A nanobody against mouse oocyte-expressed protein homolog

The most distinctive residue at this site on mouse oocyte-expressed protein homolog was a tryptophan, the first of two side by side in a loop. Its indole offered a broad face for nonpolar packing and an NH for hydrogen bonding, and a helix bearing glutamates lay nearby. Every structure and outcome described here came from computation, and none was measured.

The target sequence was: MASHTADADAKPDSDSQKLLNVLPVSLRLRTRPWWFPIQEVSNPLVLYMEAWVAERVIGTDQAEISEIEWMCQALLTVDSVNSGNLAEITIFGQPSAQTRMKNILLNMAAWHKENELQRAVKVKEVEEFLKIRASSILSKLSKKGLKLAGFPLPLEGRETQMES

The starting nanobody, numbered sequentially along its chain, was: DVQLVESGGGLVQPGGSLRLSCAASGFTFSLYIMGWFRQAPGKEREFIGSIRWDGSTTFYAVSEKGRFTISRDNSKNTLYLQMNSLRPEDTAVYYCAADDPRNRNNVPAYWGQGTLVTVSS

Here is the predicted structure of the unmutated complex.
């Protein structure tokens, strides 16, 4: 077709127009790799995870997406939803490829969540140890009559609440 | 430098078969996705199919399923297109294409010069 213009009508380029009509989330078509045919993008699978979990799974700036797509023979897109609290992950491909990618992503998500929980517990234990040590140092300096120029005063009461 | 050189084009009768080859150099062939495109006179270049770097998965345009087979031989740095049951509508310049699989390009980074296939009685 020598001259085709994207007017408001839906008739001209049937493959592009059909794909755009099937994908309600804008611009996903424009990031489709050339090697993945348009016919494989029907009936996508959608899943959600917390935004921080998605960042761990797909990497900073979505750096791991291409490798995950190649491993699973499927495409994925990630959109920020719910004011940035959730990631909407849309998976394109044959049903078996969609299932494979979904399972991999959910397993990675569970692994990162468990590791973050364990990390948070350890950090809290270290923070409590450091608070006890800092209070002891400040108590010793106070008994010697020294003032800590530029240091904040101890937070009394909060540390005693932990022992209860 | 990256080079992709197609060969095997020519004149063939309707219903015939033809095998195209694409010799690749200038990159690590076994790490790249490869594909075939074609461009008929007066038409835009269209996707035929692609093949994963290890040959384990191919994707085809729907209209080409069952007549065309893409394969690769990583030991020879060569991509192939087997075309069967050829029709006059298959007359086109056929192009080899390549890209790093981790890129999200919507157009291949590298192209061959093309080989002409003419299907005519």
């Amino acid at each position: 077709m020598a001259s085709h213009t994207a007017d408001a009508d839906a008739k001209p380029d049937s493959d592009s127009q059909k794909l755009l009509n099937v994908l309600p989330v804008s611009l996903r078509l424009r990031t489709r790799p050339w090697w993945f045919p348009i016919q494989e993008v029907s009936n996508p699978l959608v899943l959600y995870m917390e935004a921080w979990v998605a960042e761990r799974v797909i990497g900073t700036d979505q750096a791991e997406i291409s490798e995950i797509e190649w491993m699973c023979q499927a495409l994925l897109t990630v959109d920020s939803v719910n004011s940035g609290n959730l990631a909407e992950i849309t998976i394109f491909g044959q049903p078996s490829a969609q299932t494979r990618m979904k399972n991999i992503l959910l397993n990675m998500a569970a692994w990162h969540k468990e590791n973050e929980l364990q990390r948070a517990v350890k950090v809290k234990e270290v923070e409590e140890f450091l608070k006890i040590r800092a209070s002891s140092i400040l108590s010793k300096l106070s008994k010697k009559g020294l003032k800590l120029a530029g240091f904040p005063l101890p937070l009394e009461g909060r540390e005693t609440q932990m022992e209860s | 430098d990256v080079q992709l050189v197609e060969s095997g084009g020519g004149l063939v009768q309707p219903g015939g078969s033809l095998r195209l080859s694409c010799a690749a150099s200038g990159f690590t062939f076994s790490l790249y996705i490869m594909g075939w495109f074609r461009q008929a006179p007066g038409k835009e270049r269209e996707f035929i199919g692609s093949i994963r770097w290890d040959g384990s998965t191919t994707f085809y345009a729907v209209s080409e399923k069952g007549r065309f087979t893409i394969s690769r031989d990583n030991s020879k740095n060569t991509l192939y297109l087997q075309m069967n049951s050829l029709r006059p509508e298959d007359t086109a310049v056929y192009y080899c294409a390549a890209d790093d699989p981790r890129n999200r390009n919507n157009v291949p980074a590298y192209w061959g010069q093309g080989t002409l296939v003419t299907v005519s009685s």

At the start, the binder surrounded that tryptophan, target Trp34, with Ile33 from CDR1, Phe37 and Phe47 from the framework, and Asp99 and Pro108 from CDR3. Binder Ser50 and Phe59 met target Trp35, while binder Arg102 and Arg104 paired with Glu67 and Glu69 on the target helix. Each variant was made from the best design so far, the incumbent, and compared with it.

The first variant carried Ile33Trp, at a CDR1 position that lay against target Trp34 and Trp35. Predicted affinity hardly moved, and the starting design stayed. The new tryptophan touched the same pair, while binder Arg104 gained contact with target Thr31 and binder Arg102 lost target Ser66. There seemed to be room for a larger ring, but no net reward for it.

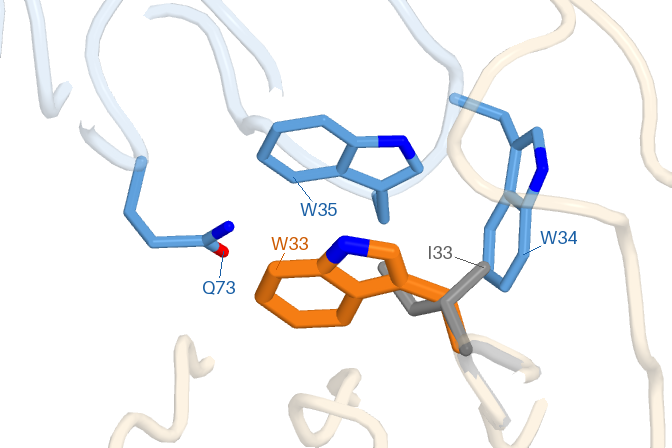
Ile33Trp is shown with the old side chain in gray, the new one in orange, and target Trp34, Trp35 and Gln73 in blue. The close-ups each come from a single predicted structure, whose polar contacts are dashed; the discussion ignores those that don't recur across predictions.

Gly35Asp changed a CDR1 glycine that only grazed target Trp34. This variant underperformed in silico and was set aside. It had no reliable pose, so the reason was a guess, but a carboxylate beside an aromatic cluster could have been costly both to fit and to strip of water.

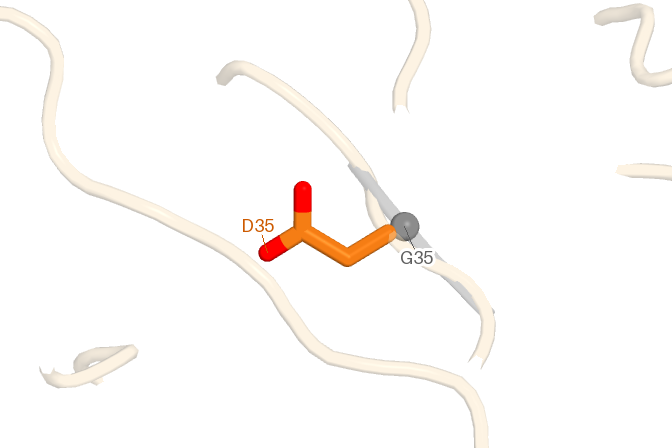
Gly35Asp is shown with the old binder laid onto the new pose and no target residue within drawing range.

In CDR3, Asp99Val replaced a residue that both rested against target Trp34 and hydrogen-bonded to it. Predicted affinity fell, so the aspartate stayed. The new contacts could not be assigned with confidence. Valine has no side-chain acceptor, however, and losing a polar partner for the tryptophan was a plausible cause.

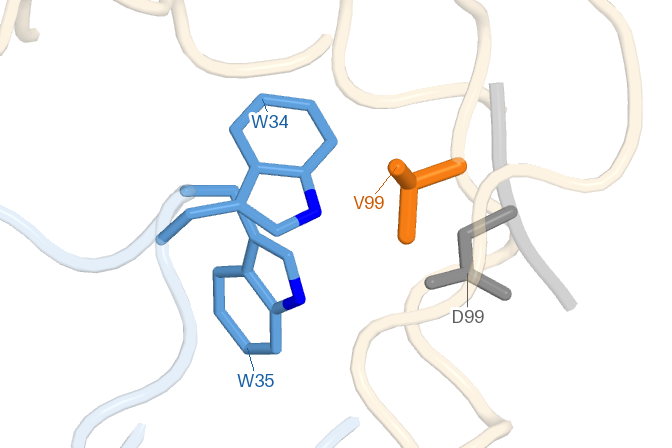
Asp99Val is shown with target Trp34 and Trp35.

The next variant combined Ser56Pro in CDR2 with Asn106Gly and Pro108Leu in CDR3. The serine had brushed target Gln73, the asparagine had brushed target Arg32 and Trp34, and the proline had packed against Trp34. Together the mutations underperformed in silico and were dropped. No trustworthy pose emerged. Each added or removed a proline or glycine, which could have altered loop shape, but none could be blamed individually.

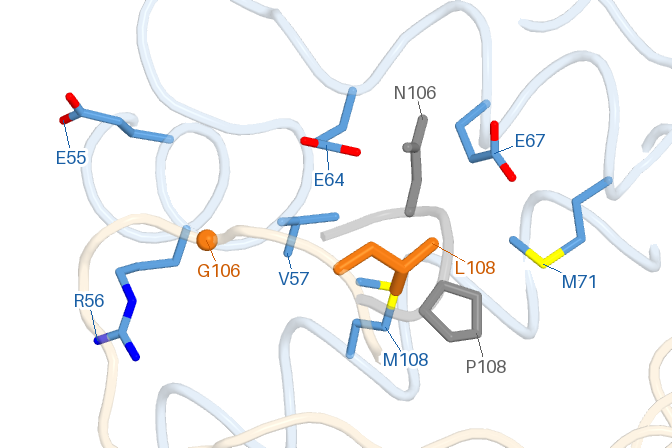
Asn106Gly and Pro108Leu are overlaid on the old binder, with target residues including Glu55, Arg56, Glu64, Glu67 and Met71.

Ala98Val enlarged a residue at the base of CDR3 that had only marginal contact with target Trp34. The result was a fall in predicted affinity, and alanine was kept. The pose was uncertain, though a branched side chain might have crowded the loop next to binder Asp99.

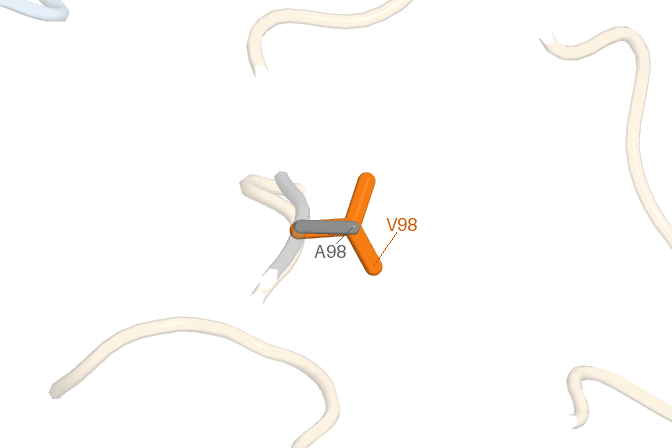
Ala98Val is overlaid on the old binder, with no target residue near enough to draw.

Arg52Trp in CDR2 then came with Arg102Tyr and Pro108Val in CDR3. Binder Arg52 had scarcely reached target Gln73, and Pro108 had rested on target Trp34. Arg102 had lain against target Ser66 and Glu67, with a backbone hydrogen bond to the former and a salt bridge to the latter. Predicted affinity was about level, and the incumbent remained. Without a dependable pose, harmless mutations could not be told apart from gains and losses that cancelled.

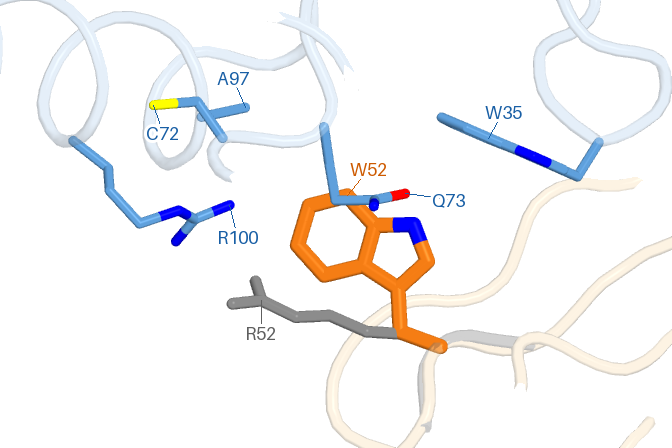
Arg52Trp is overlaid on the old binder, with target Trp35, Cys72, Gln73, Ala97 and Arg100.

Another variant spanned the CDRs with Met34Ile, Phe59Tyr and Asp99Trp. Binder Met34 in CDR1 had skimmed target Trp34, Phe59 in CDR2 had covered target Trp35, Phe36, Pro37 and Glu40, and Asp99 in CDR3 had hydrogen-bonded to Trp34. The set underperformed in silico and was not retained. Its binding geometry was unresolved. Removing Asp99 was a reasonable suspect, given the valine result, although the other mutations could have contributed.

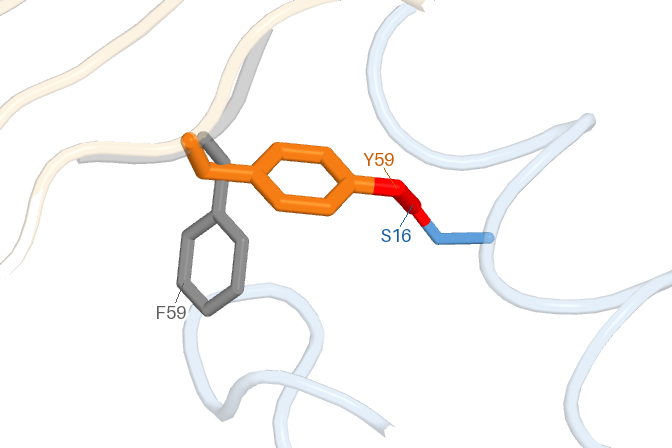
Phe59Tyr is overlaid on the old binder, with target Ser16.

Arg102His, on its own, altered the CDR3 residue that contacted target Ser66 and formed the salt bridge with Glu67. Predicted affinity rose sharply, and this variant became the incumbent. The histidine sat against target Gln62 and Ala63, toward the start of the helix. Binder Pro101 left target Trp70 and took over the backbone hydrogen bond to Ser66, and binder Arg104 also reached Gln62. The gain probably reflected a better seating of CDR3 along the helix, which outweighed the lost salt bridge.

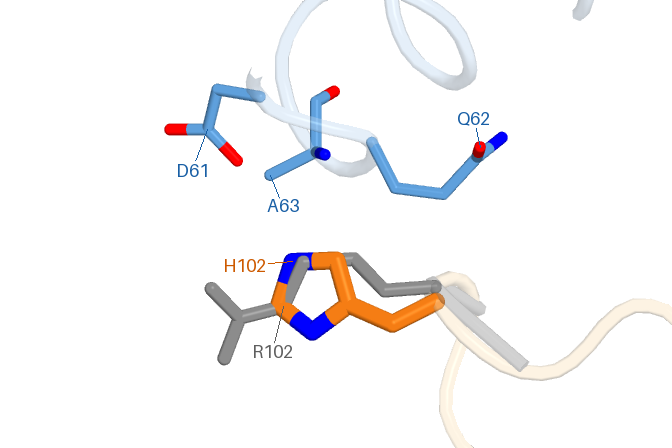
Arg102His is overlaid on the old binder, with target Asp61, Gln62 and Ala63.

On that background, Asn106Ser shortened a CDR3 side chain at the fringe of target Thr31, Arg32 and Trp34. It outperformed the incumbent in silico and was carried forward. Serine made the same faint contacts, so these did not explain the gain. A smaller polar residue may simply have suited the conformation of the loop.

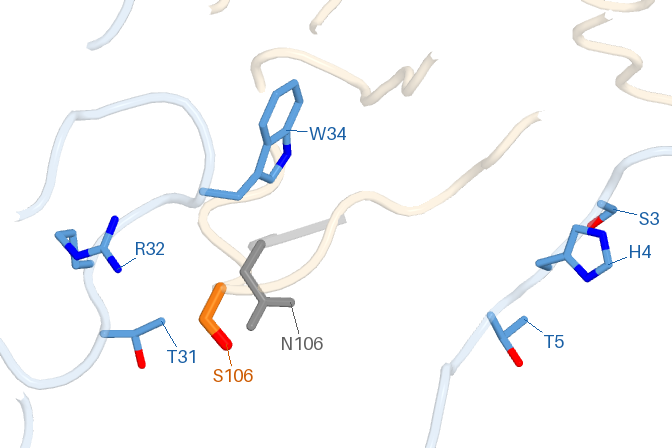
Asn106Ser is shown with target Ser3, His4, Thr5, Thr31, Arg32 and Trp34.

Pro108Arg put a long, charged side chain where the CDR3 proline had lain against target Trp34. Predicted affinity fell steeply, and proline stayed. The arginine found no stable partner, and the binder shifted. Its Phe47 came away from target Trp35 and Pro37, and its Ser50 lost the hydrogen bond to the Trp35 backbone, touching target Trp34 and Trp70 instead. Removing a compact nonpolar contact apparently disturbed the fit well beyond the mutated position.

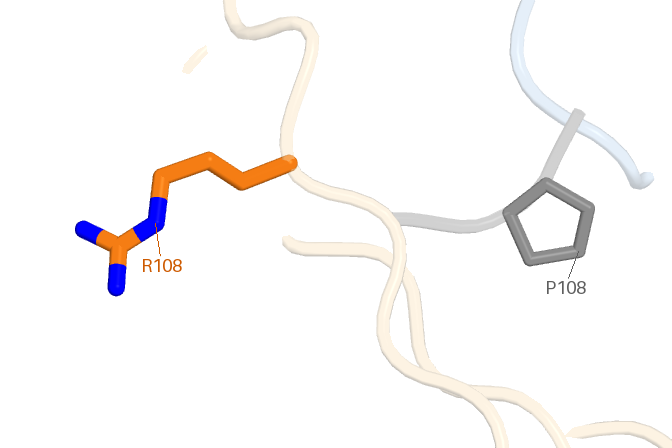
Pro108Arg is overlaid on the old binder, with no target residue within drawing range.

Pro108Gln exchanged the same partner of target Trp34 for a neutral, polar residue. This variant underperformed in silico by a wide margin and was discarded. It gave no reliable pose, but the result suggested that charge alone had not been the trouble with arginine.

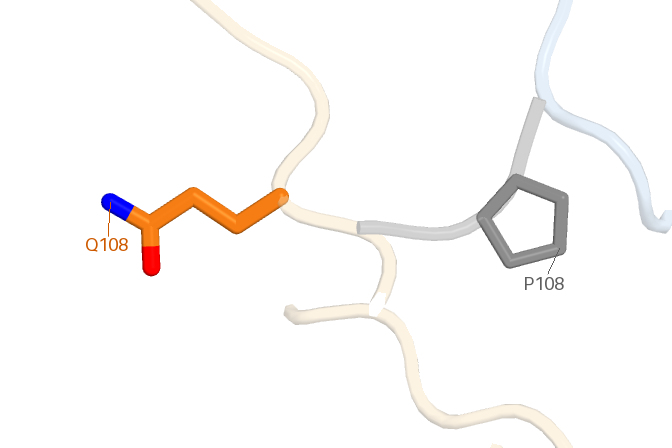
Pro108Gln is overlaid on the old binder, with no target residue close enough to appear.

Asn105Tyr changed a CDR3 residue whose backbone hydrogen-bonded to the backbone of target Trp34. Predicted affinity held steady, so asparagine remained. The bond survived, as suited an interaction that needed no particular side chain. The tyrosine also touched target Thr5 and hydrogen-bonded to Asp9, and the backbones of binder Tyr60 and Ala61 bonded to target Gln39, while binder Val62 lost its contact there. The added contacts brought no evident advantage.

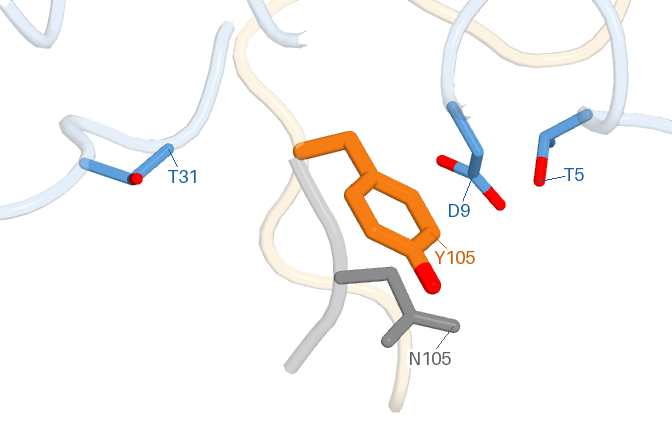
Asn105Tyr is shown with target Thr5, Asp9 and Thr31.

Pro101Tyr, His102Arg and Val107Ile arrived together in CDR3. The proline's backbone had bonded to target Ser66, the histidine had rested on target Ala63, and the valine had grazed target Trp34. Predicted affinity rose, and all three entered the incumbent. Tyr101 kept the Ser66 bond and added packing against Ala63, while Ile107 remained peripheral and binder Arg104 gained a hydrogen bond to the backbone of target Leu76. The restored Arg102 lay against Ala63, as histidine had, which suggested that the placement of the loop mattered more than histidine itself. No single mutation could be given the credit.

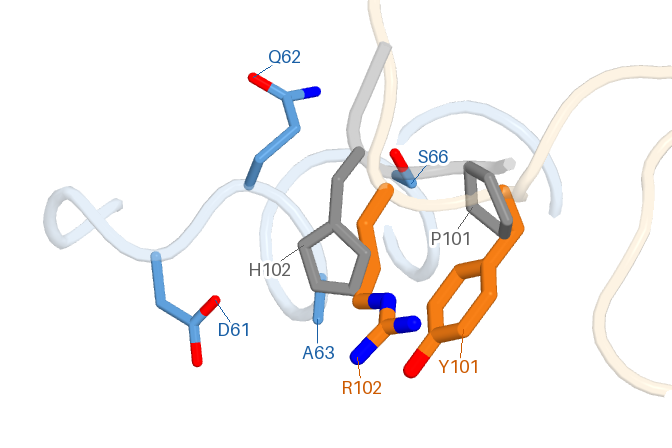
Pro101Tyr and His102Arg are shown with target Asp61, Gln62, Ala63 and Ser66.

Arg104Thr replaced the CDR3 arginine that touched target Pro33, paired with Glu69 and bonded to the Leu76 backbone. The variant underperformed in silico, and arginine was retained. Threonine contacted only target Gln62. Elsewhere, binder Thr57 gained target Trp70, but binder Trp53 lost target Ser66 and binder Thr58 lost its bond to target Gln73. A short, neutral side chain presumably lacked the reach and charge to serve both the glutamate and the target backbone.

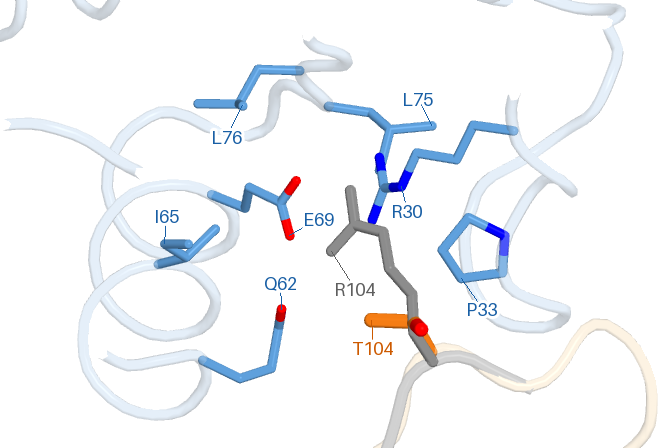
Arg104Thr is shown with target residues including Pro33, Gln62, Glu69 and Leu76.

Ile51Gln and Thr58Ser in CDR2 were combined with Ile107Met in CDR3. Binder Ile51 and Ile107 had made glancing contact with target Trp70 and Trp34, respectively, and the Thr58 backbone had bonded to target Gln73. Predicted affinity fell, and none was kept. The contacts were essentially unchanged and offered no explanation. All three mutations removed beta branching, so the cost may have lain in the binder's own structure.

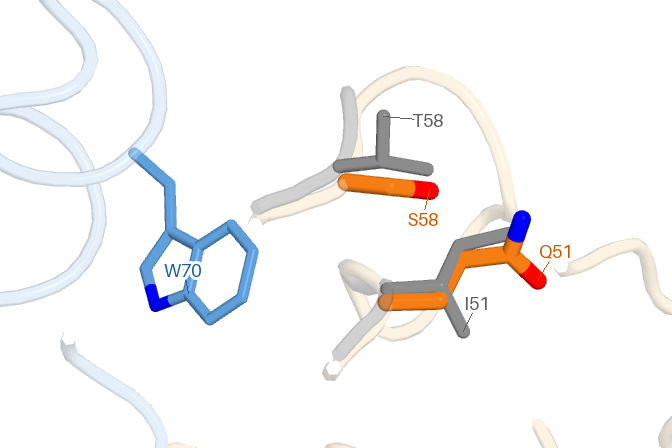
Thr58Ser and Ile51Gln are shown with target Trp70.

Pro108Ala placed a small nonpolar residue in CDR3 where proline met target Trp34. A large fall in predicted affinity followed, leaving the incumbent in place. Alanine still touched Trp34, but binder Tyr101 lost its bond to target Ser66, Arg102 left target Ala63, and Trp53 left target Glu67. New contacts, including some with target Met1 and Asp13, did not compensate. The proline ring therefore seemed to help shape CDR3 as well as supply a packing surface.

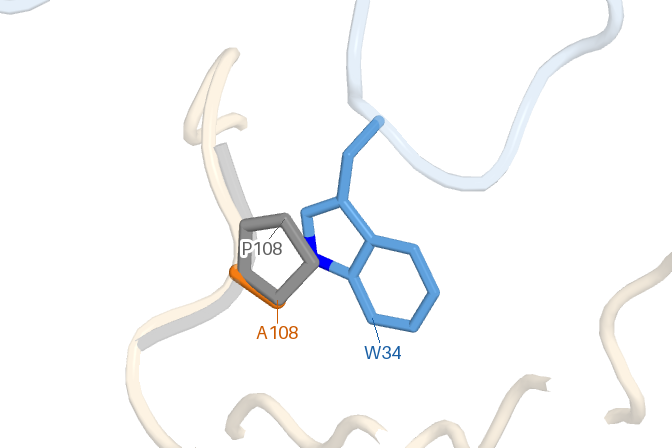
Pro108Ala is overlaid on the old binder, with target Trp34.

Ile33Tyr returned to the CDR1 isoleucine, which by then touched target Trp34, Trp35 and Trp70. It greatly underperformed in silico and was not adopted. Tyrosine kept only Trp35. Binder Phe47 lost target Trp35 and Pro37, and binder Arg52 lost a salt bridge to target Glu67, although binder Tyr101 gained Glu67 and Trp70. Size alone was an unlikely cause, since tryptophan had been tolerated in the starting design. The hydroxyl may have suited this nonpolar spot poorly, or the later interface may have left less room.

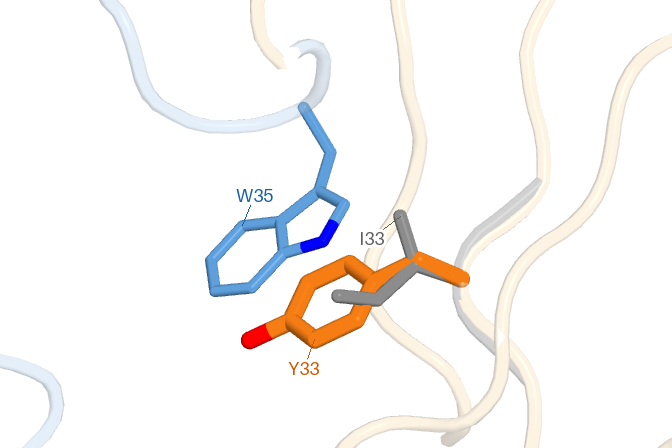
Ile33Tyr is overlaid on the old binder, with target Trp35.

The best design overall differed from the start by Pro101Tyr, Asn106Ser and Val107Ile, with position 102 back at arginine. It far outperformed the starting design in silico, and its interface was modelled with confidence.

Its sequence was: DVQLVESGGGLVQPGGSLRLSCAASGFTFSLYIMGWFRQAPGKEREFIGSIRWDGSTTFYAVSEKGRFTISRDNSKNTLYLQMNSLRPEDTAVYYCAADDYRNRNSIPAYWGQGTLVTVSS

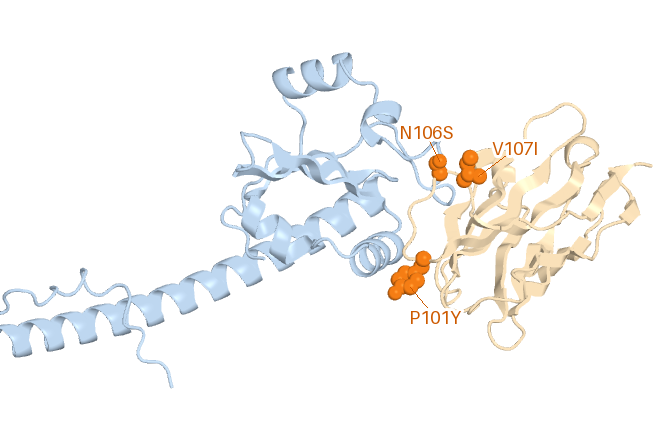
The whole final complex is shown with the target in pale blue, the binder in pale orange, and the side chains changed by Pro101Tyr, Asn106Ser and Val107Ile as orange spheres.

Above all, the predictions favored a close, largely nonpolar enclosure for target Trp34 and Trp35, built from binder Ile33, Phe37, Phe47, Phe59 and Pro108. Hydrogen bonds completed it, running from binder Asp99 to Trp34 and from Ser50 and the backbone of residue 105 to the target backbone. Along the helix, the best design set binder Tyr101 and Arg102 against target Ala63, bonded the backbone of residue 101 to target Ser66, and laid the aromatic Trp53 against target Trp70. Long, positive side chains met the target's glutamates, Arg52 at Glu67 and Arg104 at Glu69, with only the latter tested alone. At the edge, serine was preferred to asparagine at binder position 106.

The predictions argued against tyrosine at binder position 33, aspartate at 35, valine at 98, and giving up Asp99 or Arg104. Proline was the safest choice at 108, where every lone substitution carried a large predicted cost and valine broke even only alongside other mutations. What they favored was a binder with compact and aromatic side chains around the tryptophans, polar partners where the target offered them, and a CDR3 shaped to lie along the helix.